# Designing a minibinder for sulfurtransferase TusC

The target is sulfurtransferase TusC from Saccharospirillaceae.

Target sequence: MNTFETLILVTAAPYQQRRSEEILEAIMSLALFDRDHAVIFWDQGLGWLTPDQQPANGKSLSRQLEALPLYGSDSLFFCLEHRDLVLGDQPIADQVEPLGLTAIAELMRQSRYVEVF

Starting binder: SKSAAEAFQEKREELVAAGATAEEIGEALAESDVKVSYRVTKRGDSISLELSDEGSSSEELAEVLAEVGYSESTVELIAEAVFPEEAEQ

Computed backbone of the complex, before any changes:
Amino acid sequence: MNTFETLILVTAAPYQQRRSEEILEAIMSLALFDRDHAVIFWDQGLGWLTPDQQPANGKSLSRQLEALPLYGSDSLFFCLEHRDLVLGDQPIADQVEPLGLTAIAELMRQSRYVEVF
Amino acid sequence: SKSAAEAFQEKREELVAAGATAEEIGEALAESDVKVSYRVTKRGDSISLELSDEGSSSEELAEVLAEVGYSESTVELIAEAVFPEEAEQ
């Protein structure tokens, strides 16, 4: 498993006012400036990960998530322990890989920067 | 000049290039002469953790996390990562 200079830990549910835009801006800043980073979805943040979201008004976060690897953000993970509680049987986007709780904590300890949203 | 945080990150990168796992890297960094800990800073409704020569105390971390209002699971994750010896108790 790789390690990273910066981690973005997304704990906030999707579609909360300007919060999702702030999170995407942080991720895109790292990707566009070619910074060594990963994004980890945690707790309510797992709500970002269902594919084919159809919000009534505004841009689909699932489509923006699909675009991240194209912009250089291709190390995307979710907390395996939270999957069943938060998502039940719902599918998870193909580009996001599971990580266990202990592995996430270890990555945090090895990163220079951790941003917790 | 090179900071302790930069030296820590260079050591991590060296170990990655040598094929070490994240666990092996963690053990090697814990045993190294480069001593760092996390400084916590509140950023509105979020926090930032940054490796530093002088990190935040556990009391300071707890105060910041309570002020922001993270869930219990998020607090436990951060505590385990920042103060792993205390989290085991």
């Amino acid at each position: 498993m790789n390690t990273f200079e910066t981690l973005i830990l997304v704990t906030a549910a999707p579609y909360q006012q300007r919060r999702s835009e702030e999170i995407l801006e942080a991720i895109m800043s790292l990707a566009l400036f070619d910074r060594d980073h990963a994004v980890i979805f945690w707790d309510q943040g797992l709500g970002w990960l269902t594919p084919d979201q159809q919000p009534a008004n505004g841009k689909s976060l699932s489509r923006q998530l699909e675009a991240l690897p194209l912009y250089g953000s291709d190390s995307l993970f979710f907390c395996l322990e939270h999957r069943d509680l938060v998502l039940g049987d719902q599918p998870i986007a193909d580009q996001v890989e599971p990580l266990g709780l202990t592995a996430i904590a270890e990555l945090m300890r090895q990163s220079r920067y951790v941003e917790v949203f | 000049s090179k900071s302790a945080a930069e030296a820590f990150q260079e050591k991590r990168e060296e170990l990655v290039a040598a094929g070490a796992t994240a666990e092996e890297i963690g053990e090697a960094l814990a045993e190294s002469d480069v001593k760092v800990s996390y400084r916590v800073t509140k950023r509105g409704d979020s926090i930032s953790l940054e490796l530093s020569d002088e990190g935040s105390s556990s009391e300071e971390l707890a105060e910041v996390l309570a002020e922001v209002g993270y869930s219990e699971s998020t607090v436990e994750l951060i505590a385990e990562a920042v103060f792993p010896e205390e989290a085991e108790q």

Every structure and binding outcome here is a computed prediction, not a measurement.

## Step 1

What do A22R, L49Y and Y70Q do to the starting binder, the first parent?

Prediction: Together they sharply diminish binding. In the parent, A22 hydrogen-bonds through its backbone to target Q110, strand residue L49 pairs with target V114, and loop residue Y70 lies against target V116. The variant has no reliable placement, and no single substitution can be blamed.

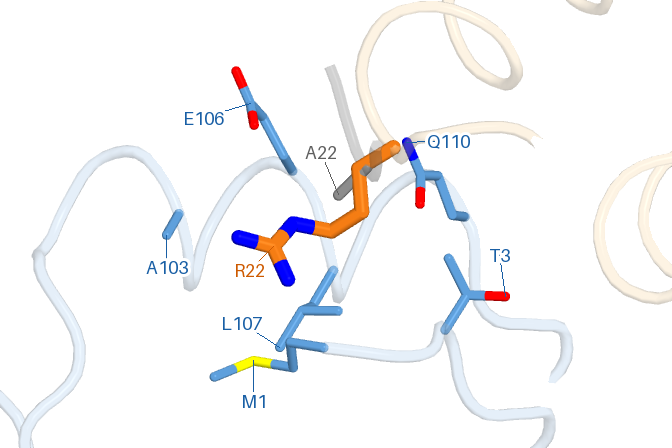
A22R near target M1, T3 and Q110, with the old side chain gray, the new orange and target residues blue. In every panel, a dashed line is a polar contact in that particular model; the text follows the consensus of the predictions, so the two can differ.

## Step 2

How does R12M, in helix 1, fare?

Prediction: Binding is greatly diminished. Arginine hydrogen-bonds to target T3 and Q110 and forms a salt bridge with target D36. Methionine lacks its charge and hydrogen-bond donors, which may be why docking becomes uncertain.

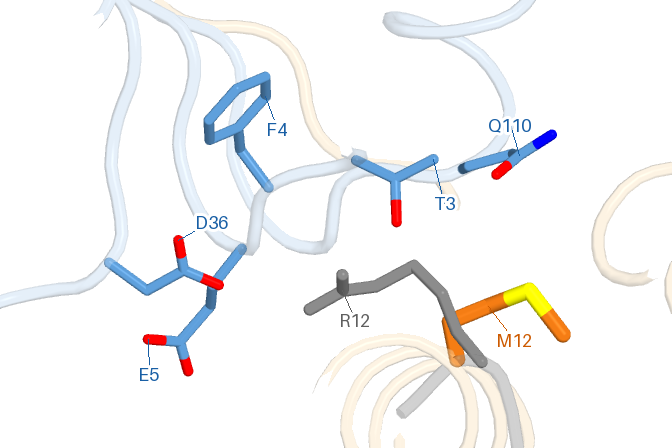
R12M overlaid on the parent's pose, near target T3, D36 and Q110.

## Step 3

What follows from Y70F?

Prediction: It boosts binding and becomes the parent. The ring still rests on target V116 but loses its hydrogen bond to that residue's backbone. Nonpolar contact seems to matter more here than the hydroxyl.

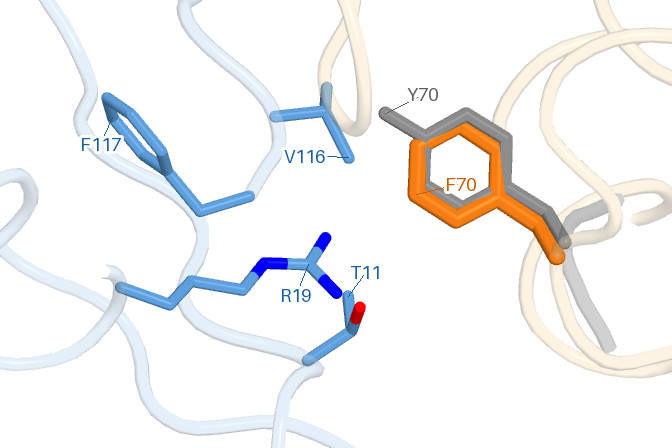
Y70F beside target T11, V116 and F117.

## Step 4

How does Q9K, in helix 1, affect binding?

Prediction: It diminishes binding severely. Glutamine hydrogen-bonds to the backbone of target Q110 and leans on target R112. Lysine brings a positive charge near that arginine, and repulsion could explain why no dependable pose emerges.

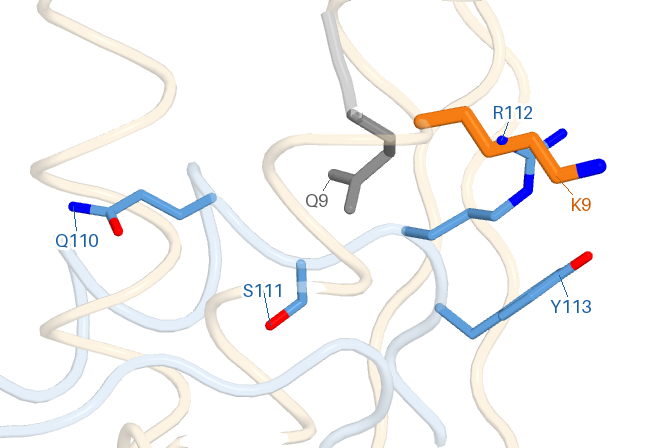
Q9K overlaid on the parent's pose, near target Q110 and R112.

## Step 5

What happens with E6D, I25M and L49I?

Prediction: The trio greatly diminishes binding. Binder position 6 loses its marginal contact with target R112, and position 25, in helix 2, moves from target Q110 to T3. I49 preserves the strand pairing. Binder Q9 and R12 both lose contacts with Q110, suggesting that helix 1 loosens.

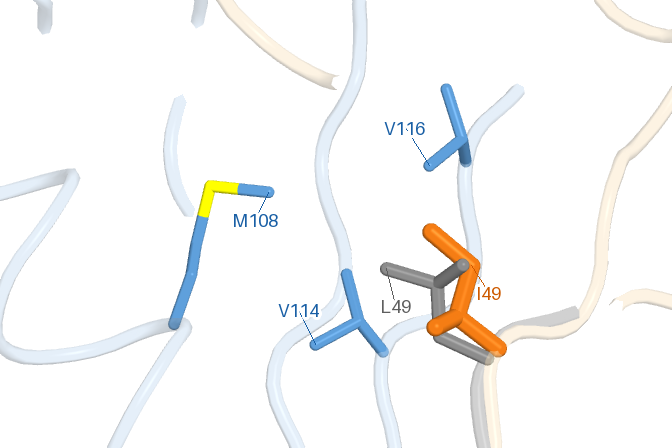
L49I beside target M108, V114 and V116.

## Step 6

What is the effect of L51V, in strand 2?

Prediction: Binding is strongly diminished. Leucine touches target R112 and pairs with its backbone. With the shorter, β-branched valine, the binder shifts and these contacts disappear. Valine can make the same backbone bonds, so the trouble may lie in how it fits this particular parent.

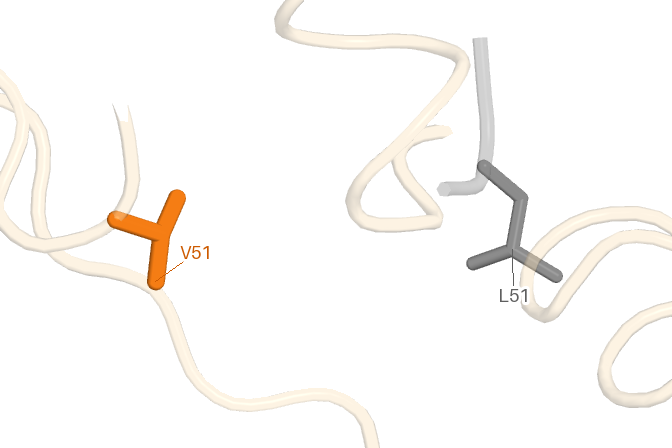
L51V, with the parent superposed on the variant and no target residue in range.

## Step 7

Where does R12E lead?

Prediction: It drastically diminishes binding, leaving the binder's position unresolved. Glutamate replaces arginine's hydrogen-bond donors with a negative charge that probably repels target D36.

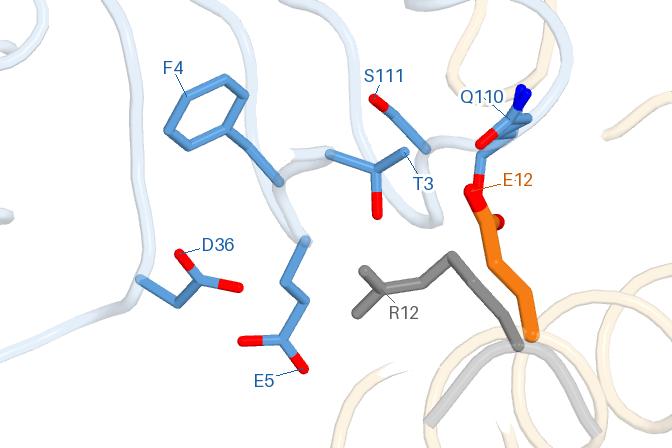
R12E overlaid on the parent's pose, near target T3, E5 and D36.

## Step 8

What does V34I, in a loop, do?

Prediction: Binding gets a boost, and this variant becomes the parent. Neither side chain consistently touches the target, so any effect is presumably indirect. Binder Y38 trades contact with target R109 for V114, and binder S73 gains a hydrogen bond to target W42.

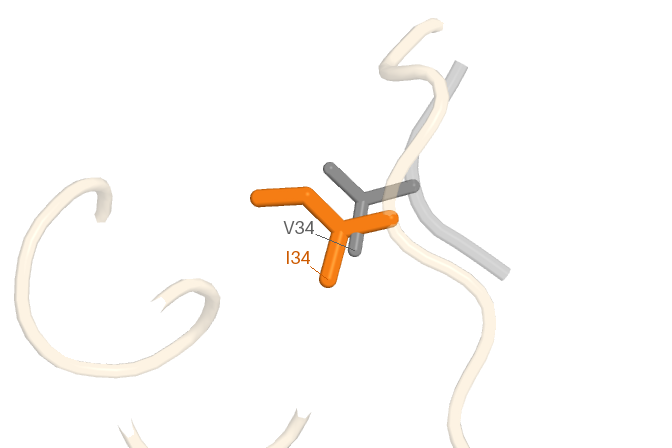
V34I, with no target residue in range.

## Step 9

What comes of E13D, in helix 1?

Prediction: It diminishes binding. Neither acid holds a target contact, but neighboring R12 loses a hydrogen bond to target T3 and its packing against F4. Aspartate favors helices less than glutamate does and may unsettle this one.

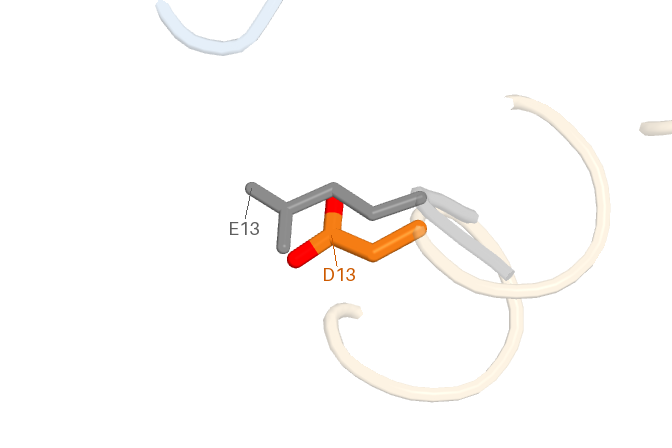
E13D, with no target residue in range.

## Step 10

How do F8L, L49E and E50D fare together?

Prediction: They diminish binding steeply, and no trustworthy complex forms. The parent's F8, L49 and E50 rest on target Q110, V114 and Y113, respectively. A charge against nonpolar V114 is a plausible cost, though its share cannot be separated.

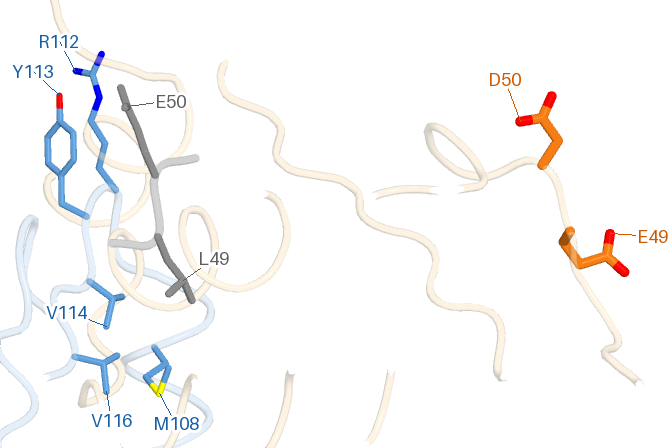
L49E and E50D overlaid on the parent's pose, near target Y113 and V114.

## Step 11

What does Q9L change?

Prediction: Binding is heavily diminished. Leucine loses glutamine's contacts with target Q110 and R112, while binder R12 lets go of target F4, D36 and Q110. In this parent, helix 1 appears to depend on the glutamine's hydrogen bond.

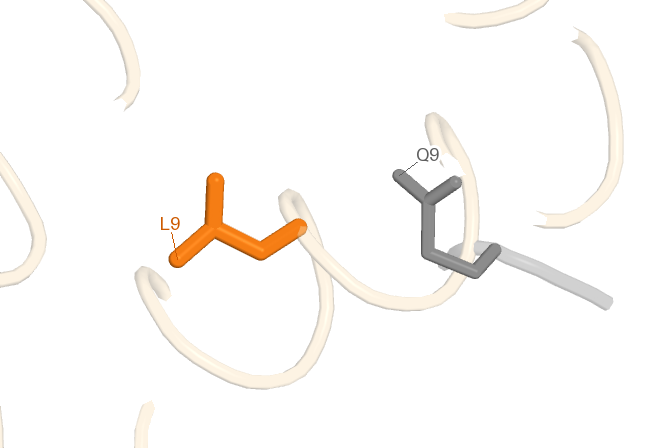
Q9L, with the parent superposed on the variant and no target residue in range.

## Step 12

What results from S73I, in helix 4?

Prediction: It greatly diminishes binding, with no convincing pose. Isoleucine cannot make serine's hydrogen bond to target W42, and its branched bulk may crowd the site.

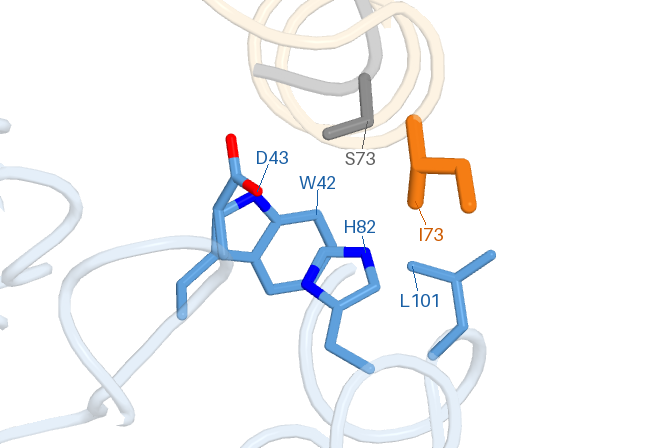
S73I near target W42, D43 and L101.

## Step 13

How do F70M, S71Q and E80D affect the design?

Prediction: Binding is essentially unchanged, so the parent stays. M70 keeps the contact with target V116. Q71 exchanges serine's hydrogen bond to target D43 for one to the T11 backbone. D80 turns a glancing contact with target R109 into a salt bridge. Packing lost by binder Y38 and L51 may offset these gains.

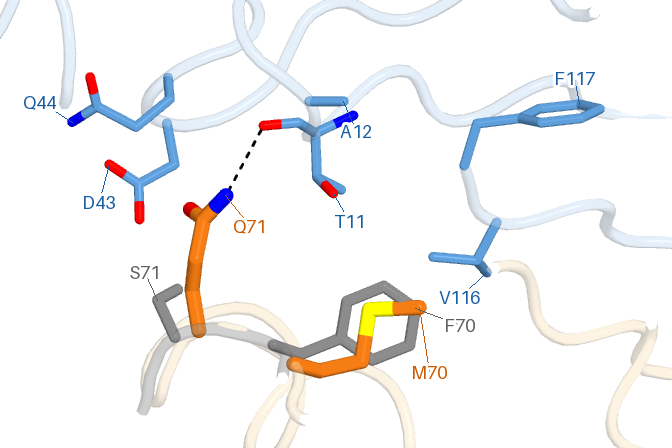
S71Q and F70M near target T11, D43 and V116.

## Step 14

What happens with R12Y?

Prediction: Binding is again sharply diminished, and docking is uncertain. A rigid, neutral ring presumably cannot reproduce arginine's polar contacts with target T3 and D36.

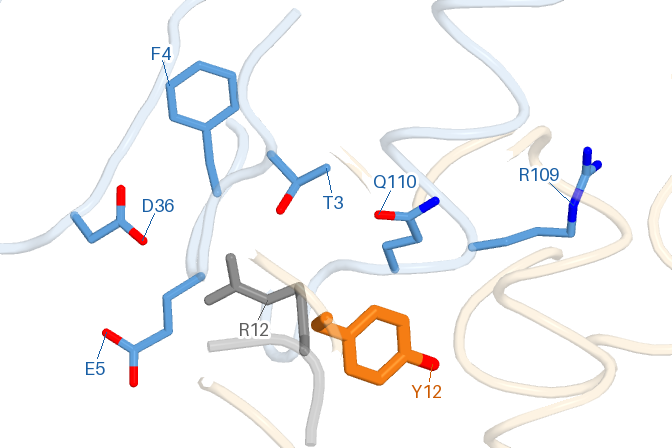
R12Y overlaid on the parent's pose, near target T3, F4 and D36.

## Step 15

What do Q9L, L51V and L77F do together?

Prediction: They boost binding, giving a new parent. In helix 4, F77 keeps leucine's contacts with target W42, I104, A105 and M108, and reaches L101 in place of target L9. A large ring plausibly suits this hydrophobic patch.

Binder L9 loses glutamine's hydrogen bond but touches target R112, and V51 retains its backbone pairing with R112. Binder R12 gives up the D36 salt bridge and bonds to the backbones of target F4 and Q110. Q9L and L51V each fare very poorly alone, so context matters. L77F is never tested alone, and the credit belongs to the combination.

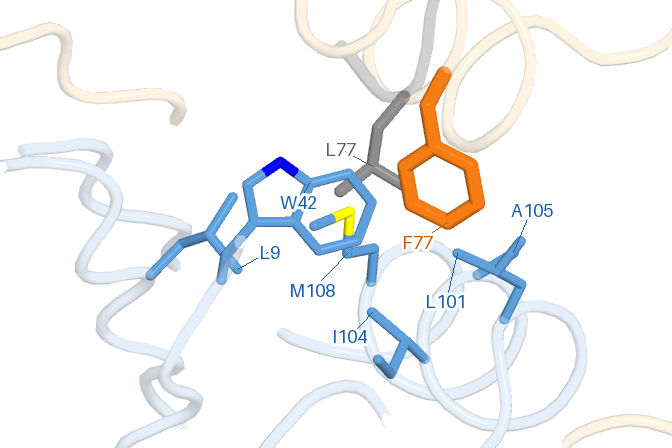
L77F among target W42, L101, I104 and M108.

## Step 16

What is the outcome of L9A, S37D and V51K?

Prediction: The set greatly diminishes binding. A9 only grazes target R112, and strand position 37 still makes no lasting contact. K51 adds hydrogen bonds to the backbones of target R109 and S111, while binder R12 loses its bonds to the F4 and Q110 backbones. The contacts do not clearly explain so large a drop.

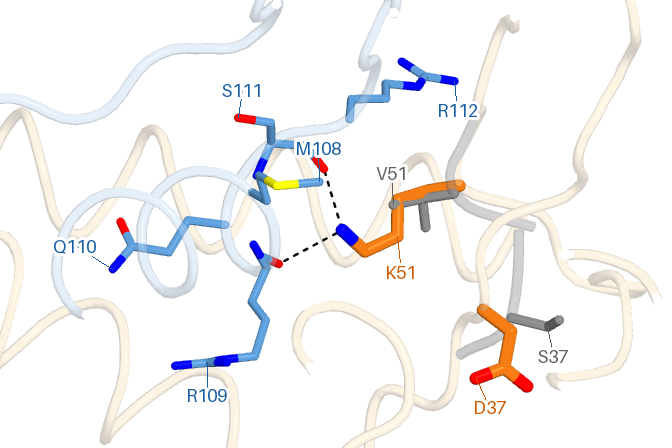
V51K and S37D, with target R109, S111 and R112.

## Step 17

How does E50K, in strand 2, fare?

Prediction: Binding is severely diminished. Glutamate forms a salt bridge with target R112 and a hydrogen bond to Y113, whereas lysine keeps no stable contact. Repulsion from R112 is a likely cause.

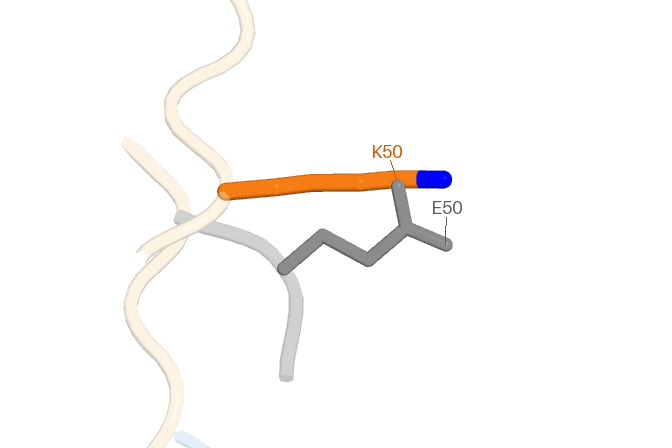
E50K, with the parent superposed on the variant and no target residue in range.

## Step 18

What follows from F8W, E50L and F70L?

Prediction: They diminish binding. The larger W8 touches target R112 as well as Q110. L50 still lies on target Y113 but forfeits glutamate's salt bridge and hydrogen bond. L70 keeps target T11 and loses V116 and F117. Either loss could outweigh the added contact.

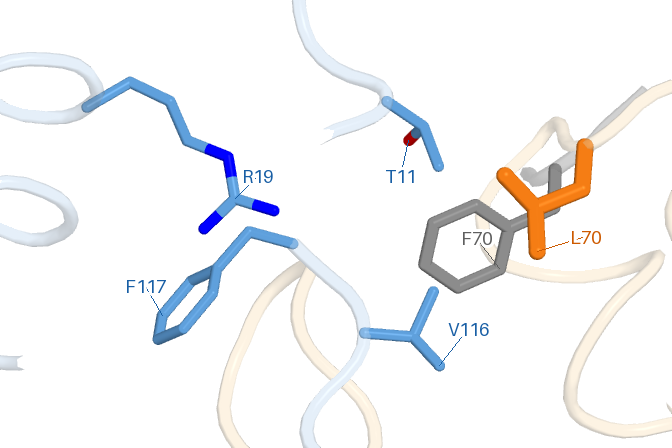
F70L near target T11, V116 and F117.

## The resulting design

The best design comes from step 15 and carries Q9L, V34I, L51V, Y70F and L77F. It is predicted to bind far better than the starting binder, with a confidently modelled interface.

Final binder: SKSAAEAFLEKREELVAAGATAEEIGEALAESDIKVSYRVTKRGDSISLEVSDEGSSSEELAEVLAEVGFSESTVEFIAEAVFPEEAEQ

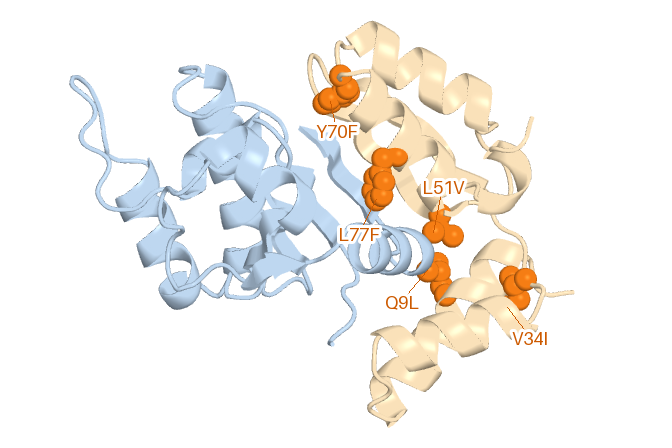
The final complex, with the target pale blue, the binder pale orange and side chains that differ from the start as orange spheres.

## What the target wants from a binder

The predictions favor a binder strand whose positions 47, 49 and 51 pair with the backbones of target V116, V114 and R112. Along it, they favor nonpolar L49 against V114 and acidic E50 beside R112 and Y113.

Hydrophobic side chains flank this strand. Phenylalanine at binder position 70 covers target T11, V116 and F117, while F77 sits on the patch around target W42 and M108. F77 is favored in company with binder L9 and V51, so the three are best kept together.

Binder F8 and I25 pack against target Q110. Position 12 favors arginine, whose polar partners vary but whose tested replacements all greatly diminish predicted binding. Small, polar S73 is preferred to isoleucine, and away from the interface the predictions favor I34 and E13.

The substitutions to avoid include lysine at binder positions 9 and 50, near target R112, and glutamate at position 12, near target D36. Extra hydrogen bonds or salt bridges do not by themselves ensure stronger predicted binding.